The target is DNA-binding protein G5P from Inoviridae sp.

Target sequence: MRIGKMTKLKITLTGDSARTLQSKRTGKDFQILDVYVHASAPYPEKIAIFEDPRLPRGVYDVPVRFEIQNSRLEVRFDFKNAVVVESK

Starting minibinder sequence: SNHLMTLDDFINDFKELKRDLIKSPDFNQEVLNILTEGIDILEGYKRGAYANRIVLRGLRRLLRLLKRIRAAKPTDITSEAIDVVEDLIEALS

A model of the two together, with the target as the first chain:
Amino acid sequence: MRIGKMTKLKITLTGDSARTLQSKRTGKDFQILDVYVHASAPYPEKIAIFEDPRLPRGVYDVPVRFEIQNSRLEVRFDFKNAVVVESK
Amino acid sequence: SNHLMTLDDFINDFKELKRDLIKSPDFNQEVLNILTEGIDILEGYKRGAYANRIVLRGLRRLLRLLKRIRAAKPTDITSEAIDVVEDLIEALS
């Protein structure tokens, strides 16, 4: 289902690389990056994402994709199409 | 391989442990309920329903419960569940 318009969220990236951690159960690696999402609150909310966008420090307008998988809504940040708003 | 785990992989870890638990001679309803709650917490996080801090609070409660269960009767499935929850707490902290 495509409902027609691209929603964007303002997200602050610190310029840090993602942390690489190793699963105790499986021994497989995973990456974590803390990002700061500016939504309805007067302050940014910390969200952990399981990827490294490899983007420099800044504030970005990031498209949000809404997908329905197995009758459940999923939210994804599309960092490939992020547009820098503030780089300092 | 350079295969990296995702949030979906952690959800699948809980699902796998549930399947293993159901087949186990050491079946424990409390552990089954904990694994189910872990799945629900992560699914809610995935859809944006839960803030990071709410997910952490839930995961820390599950860890305490699992550690009490393991102390009373150690099983491999309980130890593996603890490992998954600890990985997630570290990730989200």
């Amino acid at each position: 289902m495509r409902i027609g318009k691209m929603t964007k969220l303002k997200i602050t990236l610190t310029g840090d690389s993602a942390r690489t951690l190793q699963s105790k159960r499986t021994g497989k690696d995973f990456q974590i990056l803390d990002v700061y999402v500016h939504a309805s609150a007067p302050y940014p909310e910390k969200i952990a994402i399981f990827e490294d966008p490899r983007l420099p420090r800044g504030v970005y307008d990031v498209p949000v994709r809404f997908e329905i998988q197995n009758s459940r809504l999923e939210v994804r940040f599309d960092f490939k199409n992020a547009v820098v708003v503030e780089s300092k | 391989s350079n295969h990296l785990m995702t949030l979906d992989d952690f959800i699948n870890d809980f699902k796998e442990l549930k399947r293993d638990l159901i087949k186990s001679p050491d079946f424990n309803q409390e552990v089954l309920n904990i694994l189910t709650e872990g799945i629900d917490i992560l699914e809610g996080y995935k859809r944006g329903a839960y803030a990071n801090r709410i997910v952490l609070r839930g995961l820390r409660r599950l860890l305490r419960l699992l550690k009490r269960i393991r102390a009373a009767k150690p099983t491999d499935i309980t130890s593996e569940a603890i490992d998954v929850v600890e990985d997630l707490i570290e990730a989200l902290s």

All structures and binding effects described here are inferred by computation, not measured.

The first variant carries E86Q, in binder helix 4, where Glu86 forms a salt bridge with target Lys24. Predicted binding is essentially unchanged, and the starting sequence remains the working design. Gln86 still rests against the lysine, while binder Asp87 and Glu90 pick up salt bridges to it, which probably compensates for the missing charge.

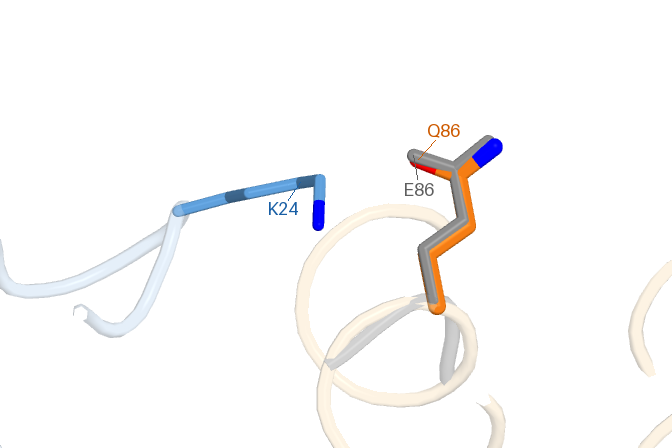
E86Q beside target Lys24, with the old side chain in gray, the new one in orange and the target in blue. The close-ups each come from a single predicted structure, whose polar contacts are dashed; the description keeps to bonds found in a majority of the models.

D13T replaces a helix 1 aspartate that pairs with target Arg25. The calculation disfavors it, so Asp13 stays. Threonine touches the arginine but cannot balance its charge, and binder Glu16 and Leu17 lose their contacts with it too. The aspartate may hold this flexible side chain where its neighbors can reach it.

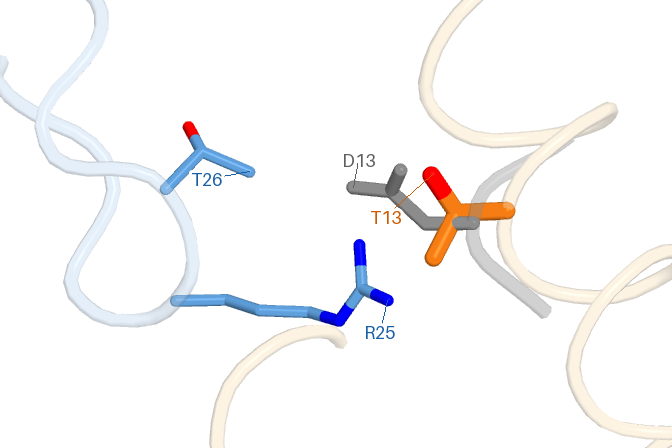
D13T with target Arg25 and Thr26.

In helix 2, E43Y replaces a glutamate that lies against target Arg72 and forms a salt bridge with it. The replacement is predicted to improve binding and enters the working design. Tyr43 keeps the packing without the charge pair, and binder Ser93 gains a backbone hydrogen bond to target Arg19. A broad aromatic ring plausibly offers Arg72 a better surface than glutamate does.

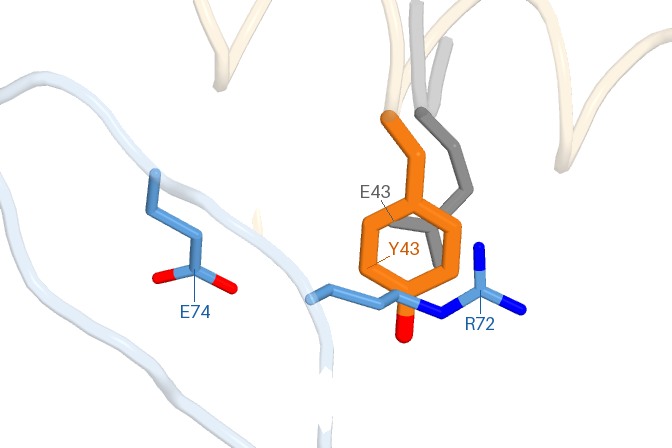
E43Y with target Arg72 and Glu74.

D13Y puts the same aromatic side chain in place of the aspartate paired with target Arg25. This variant is predicted to bind worse and is set aside. Tyr13 lies against the arginine and hydrogen bonds to it, but the salt bridge is gone, as is the contact from binder Leu17. As with threonine, lost charge is the likely cost: an exchange that suits one arginine need not suit another.

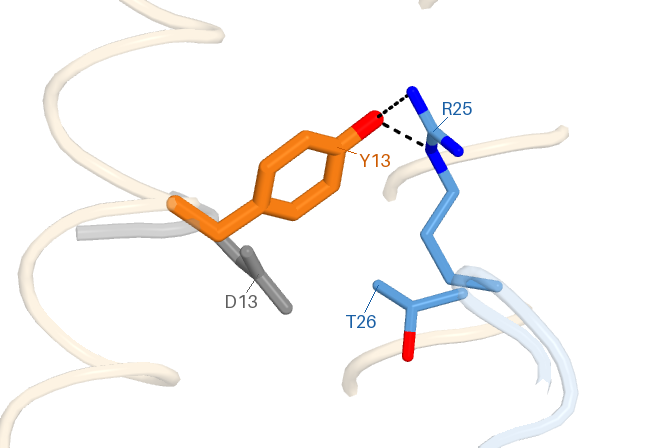
D13Y with target Arg25 and Thr26.

A91L enlarges a helix 4 alanine that sits against target Ile32 and hydrogen bonds through its backbone to target Arg19. It is strongly disfavored by the calculation. Leu91 keeps both interactions and reaches target Phe50, but binder Phe10 loses touch with that ring and binder Ser93 loses its bond to Arg19. The extra bulk seems to displace existing packing, and Ala91 is retained.

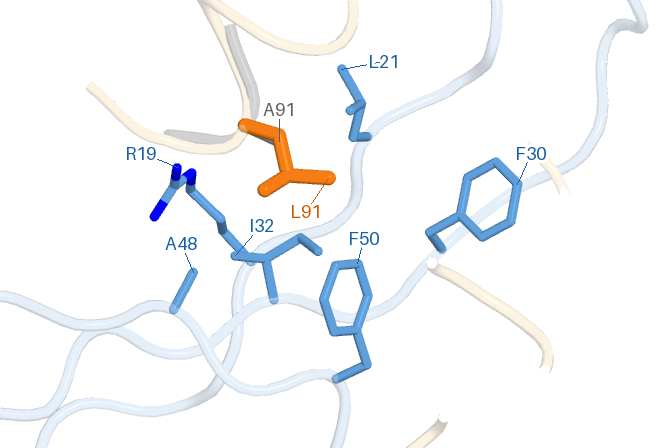
A91L among target Arg19, Leu21, Phe30, Ile32, Ala48 and Phe50.

L4N/F10L/E86D alters binder Leu4, a loop residue resting on target Asp29 and Gln31; binder Phe10, which meets target Phe30 and Phe50; and binder Glu86, paired with target Lys24. The variant is expected to be a weaker binder and is dropped. Asn4 hydrogen bonds to Gln31, Leu10 only grazes Phe50, and Asp86 touches Lys24 without a salt bridge. Reduced hydrophobic packing is a plausible cause, though no single replacement can be blamed.

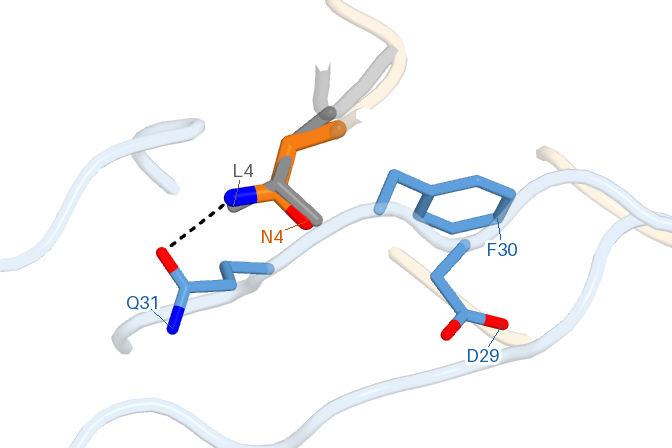
L4N with target Asp29, Phe30 and Gln31.

In helix 3, N52M replaces an asparagine that contacts target Lys46 and Ile47 and hydrogen bonds to the backbone of target Ala48. The calculation shows no clear preference, so Asn52 stays. Methionine lies along the same stretch of strand, perhaps making up in packing for the lost hydrogen bond. The salt bridge from binder Arg53 to target Glu45 also disappears, with no evident net cost.

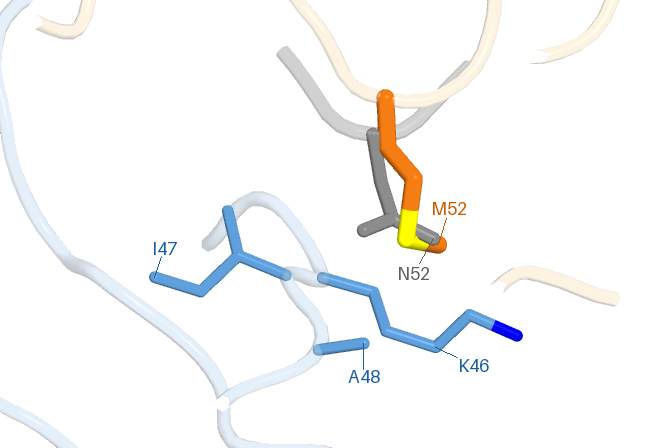
N52M with target Lys46, Ile47 and Ala48.

L4N/L7F/R53Q changes the leucine beside target Asp29 and Gln31, a helix 1 leucine against target Phe50, and the arginine paired with target Glu45. Together the replacements are predicted to impair binding, and none is kept. Asn4 retains only the Asp29 contact, Phe7 still meets Phe50, and Gln53 has no stable partner. Both variants containing L4N are disfavored, which hints that the leucine matters, but neither isolates it.

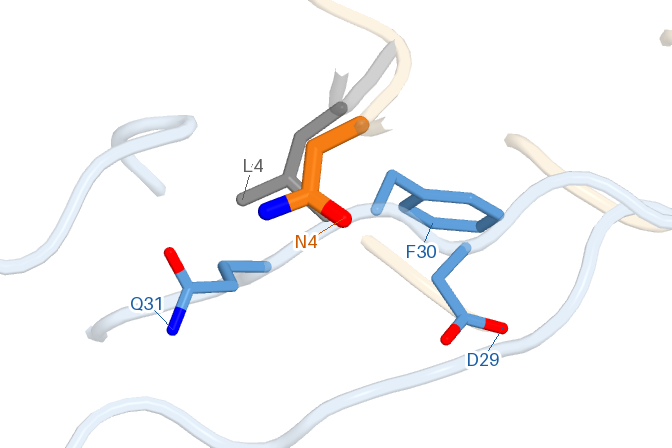
L4N beside target Asp29, Phe30 and Gln31.

D87Q lengthens and neutralizes a helix 4 aspartate that nestles against target Ser23 and Lys24, hydrogen bonding to the serine and to the lysine's backbone. The variant is predicted to bind far worse and is discarded. Gln87 bonds to the backbone of target Gln22 and Lys24, but binder Asp83 loses contact with target Lys24 and Arg25, and binder Val84 with Arg25. The longer side chain may push this part of the helix off the target loop.

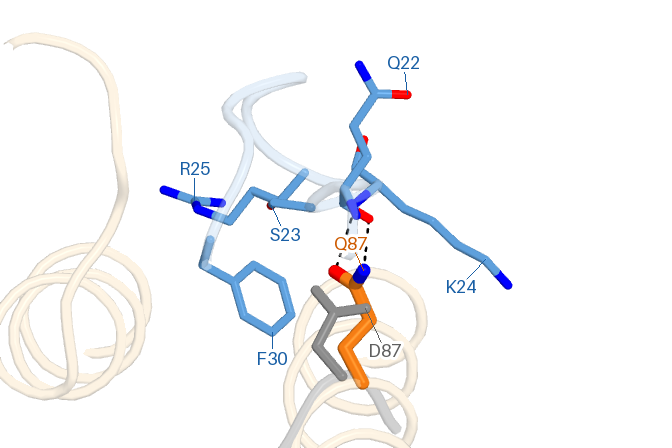
D87Q with target Gln22, Ser23, Lys24, Arg25 and Phe30.

E80N/D87S/A91S runs along helix 4, replacing the glutamate paired with target Arg25, the aspartate at target Ser23 and Lys24, and the alanine against target Ile32. The calculation heavily disfavors the combination, leaving the working design as it is. Asn80 touches Arg25 without a salt bridge, Ser87 keeps only the bond to the Lys24 backbone, and Ser91 preserves the alanine's contacts. A looser hold on the target loop or a hydroxyl in nonpolar surroundings could each contribute.

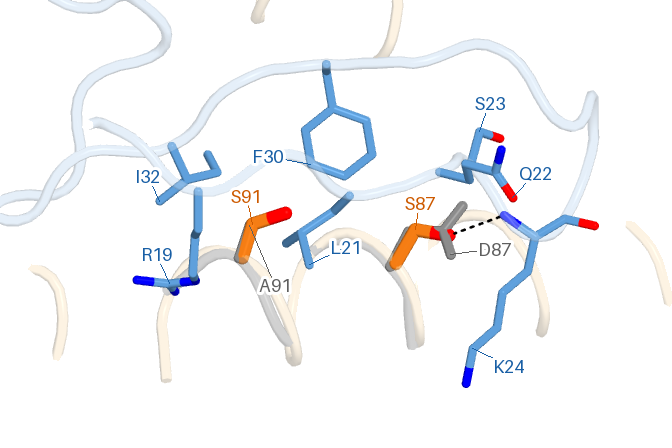
D87S and A91S with target Arg19, Ser23, Lys24, Phe30 and Ile32.

D87T places a short, branched side chain where the aspartate meets target Ser23 and Lys24. It is favored by the calculation and joins E43Y in the working design. Thr87 gives up the hydrogen bond to Ser23 but still touches it, keeps the bond to the Lys24 backbone, and reaches target Phe30, as binder Ala91 now does too. Threonine probably fits because it is more compact than glutamine and, unlike serine, offers the ring a methyl group.

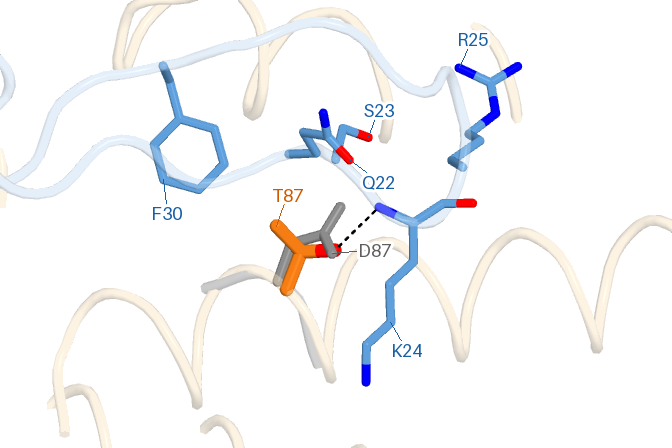
D87T with target Gln22, Ser23, Lys24, Arg25 and Phe30.

On this new background, D13Y again replaces the aspartate paired with target Arg25. It is expected to give a much weaker binder and is not adopted. The modelling cannot place the binder reliably on the target, so there are no contacts to interpret, although the direction agrees with the earlier replacements of Asp13.

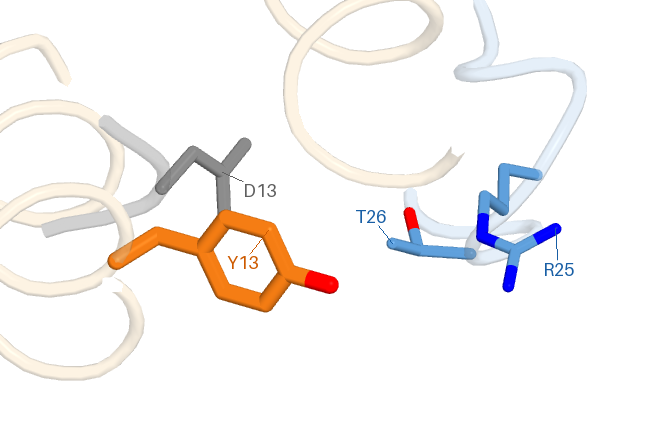
D13Y near target Arg25 and Thr26.

A51N changes a binder loop alanine that only brushes target Glu45. Predicted binding stays about level, and the alanine remains. Asn51 hydrogen bonds to the glutamate, and binder Tyr45 gains contact with target Ile47. The new bond may do little more than replace bonds those polar groups would otherwise make with water.

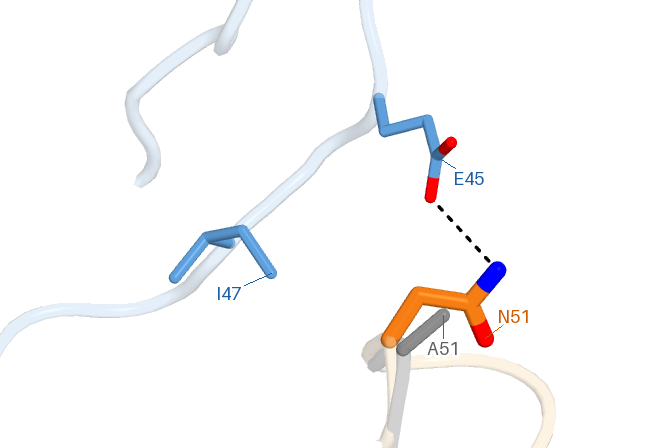
A51N with target Glu45 and Ile47.

In helix 1, L17Y replaces a leucine that leans on target Arg25. It is predicted to impair binding severely, so Leu17 stays. Tyr17 touches the arginine and hydrogen bonds to it, but binder Glu16 and Glu80 lose their salt bridges to it, and binder Thr87 loses contact with target Ser23. The larger ring apparently disrupts the acidic cluster around Arg25.

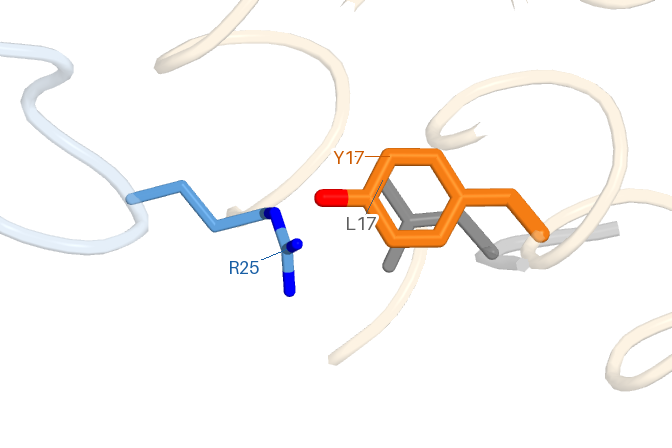
L17Y with target Arg25.

E80D shortens the helix 4 glutamate that lies against target Arg25 and pairs with its charge. The calculation is indifferent, and Glu80 is kept. Asp80 remains in contact without forming the salt bridge, suggesting that this charge pair matters less than the one made by binder Asp13.

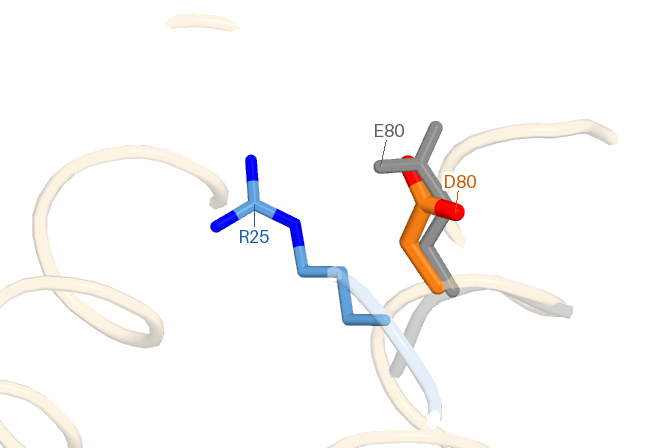
E80D with target Arg25.

N52A/L92V/S93H replaces the asparagine lying along target Lys46 to Ala48, together with the binder's C-terminal residues. Of these, Leu92 skims target Lys46 and Ala48, and Ser93 has only marginal contact with target Arg19, Asp34 and Lys46. The variant is predicted to bind about equally well and is not carried forward. Ala52 and His93 make backbone hydrogen bonds with Lys46, and Val92 settles against Ala48. These may offset the loss of the asparagine's bond to Ala48, but the individual effects cannot be separated.

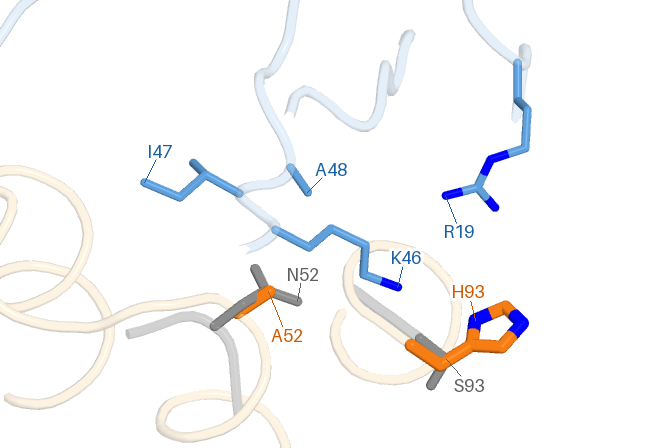
N52A and S93H with target Arg19, Lys46, Ile47 and Ala48.

L7P/R47A/L92F replaces the leucine against target Phe50, a helix 2 arginine close to the like charge of target Arg72, and the leucine that skims target Lys46 and Ala48. This variant is expected to be a stronger binder, and all three replacements enter the working design. Pro7 keeps the Phe50 contact, Ala47 lightly brushes target Leu73 to Val75, and Phe92 lies against Ala48 and Phe50. Elsewhere, binder Met5 and Tyr45 reach target Phe30 and Phe50 respectively, and binder Asn52 hydrogen bonds to target Asp34. Relief of charge repulsion and fuller aromatic packing are both plausible reasons, but the credit belongs to the set.

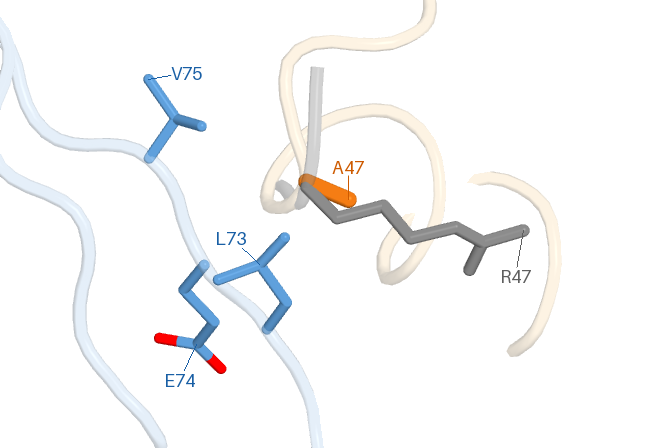
R47A with target Leu73, Glu74 and Val75.

A91Q replaces the alanine that now sits against target Phe30 and Ile32, with its backbone bonded to target Arg19. The calculation strongly disfavors it, and Ala91 stays. Gln91 extends to target Phe50, but the hydrogen bond to Arg19 is lost. Since nonpolar leucine and polar glutamine fare alike, limited room is the likeliest explanation.

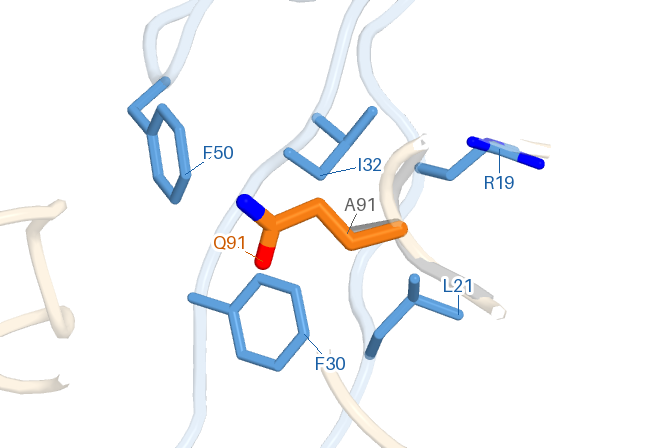
A91Q among target Arg19, Leu21, Phe30, Ile32 and Phe50.

The best design overall carries L7P/E43Y/R47A/D87T/L92F. It is predicted to bind far better than the starting design, and its interface is modelled with confidence.

Final sequence: SNHLMTPDDFINDFKELKRDLIKSPDFNQEVLNILTEGIDILYGYKAGAYANRIVLRGLRRLLRLLKRIRAAKPTDITSEAIDVVETLIEAFS

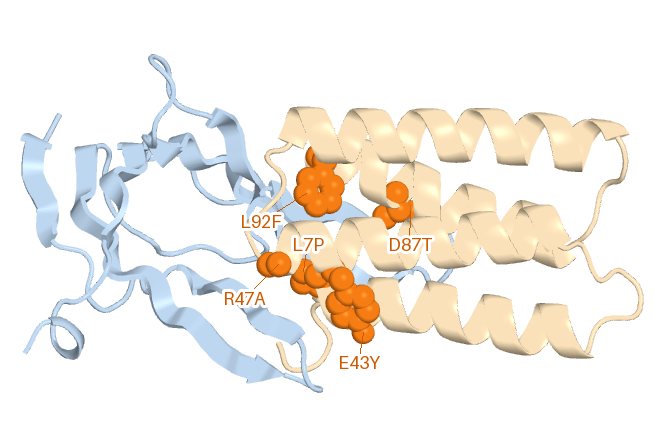
The final complex, with the target in pale blue, the binder in pale orange and side chains that differ from the start as orange spheres.

The predictions favor a binder that covers target Phe30, Ile32, Ala48 and Phe50 with closely fitted nonpolar groups. Binder Leu4, Met5, Pro7, Phe10, Tyr45, Thr87, Ala91 and Phe92 supply them, though several of these are never varied alone. Size appears critical along helix 4: position 91 is best left as alanine, and position 87 suits threonine, which bonds to the target backbone while touching Phe30. Longer side chains at either position are strongly disfavored even when they make new contacts.

Around target Arg25, the calculation favors an acid at binder position 13 and leucine at 17, with binder Glu16 and Glu80 completing the cluster; tyrosine at 13 or 17 is to be avoided. Target Arg72 is different, with tyrosine preferred to glutamate at binder position 43, and the favored design also drops the nearby positive charge at 47. Binder positions 51, 52, 80 and 86 tolerate the single replacements tried without predicted gain. Across the interface, the predictions favor added packing that leaves neighboring interactions in place, and give little reward for a new hydrogen bond alone.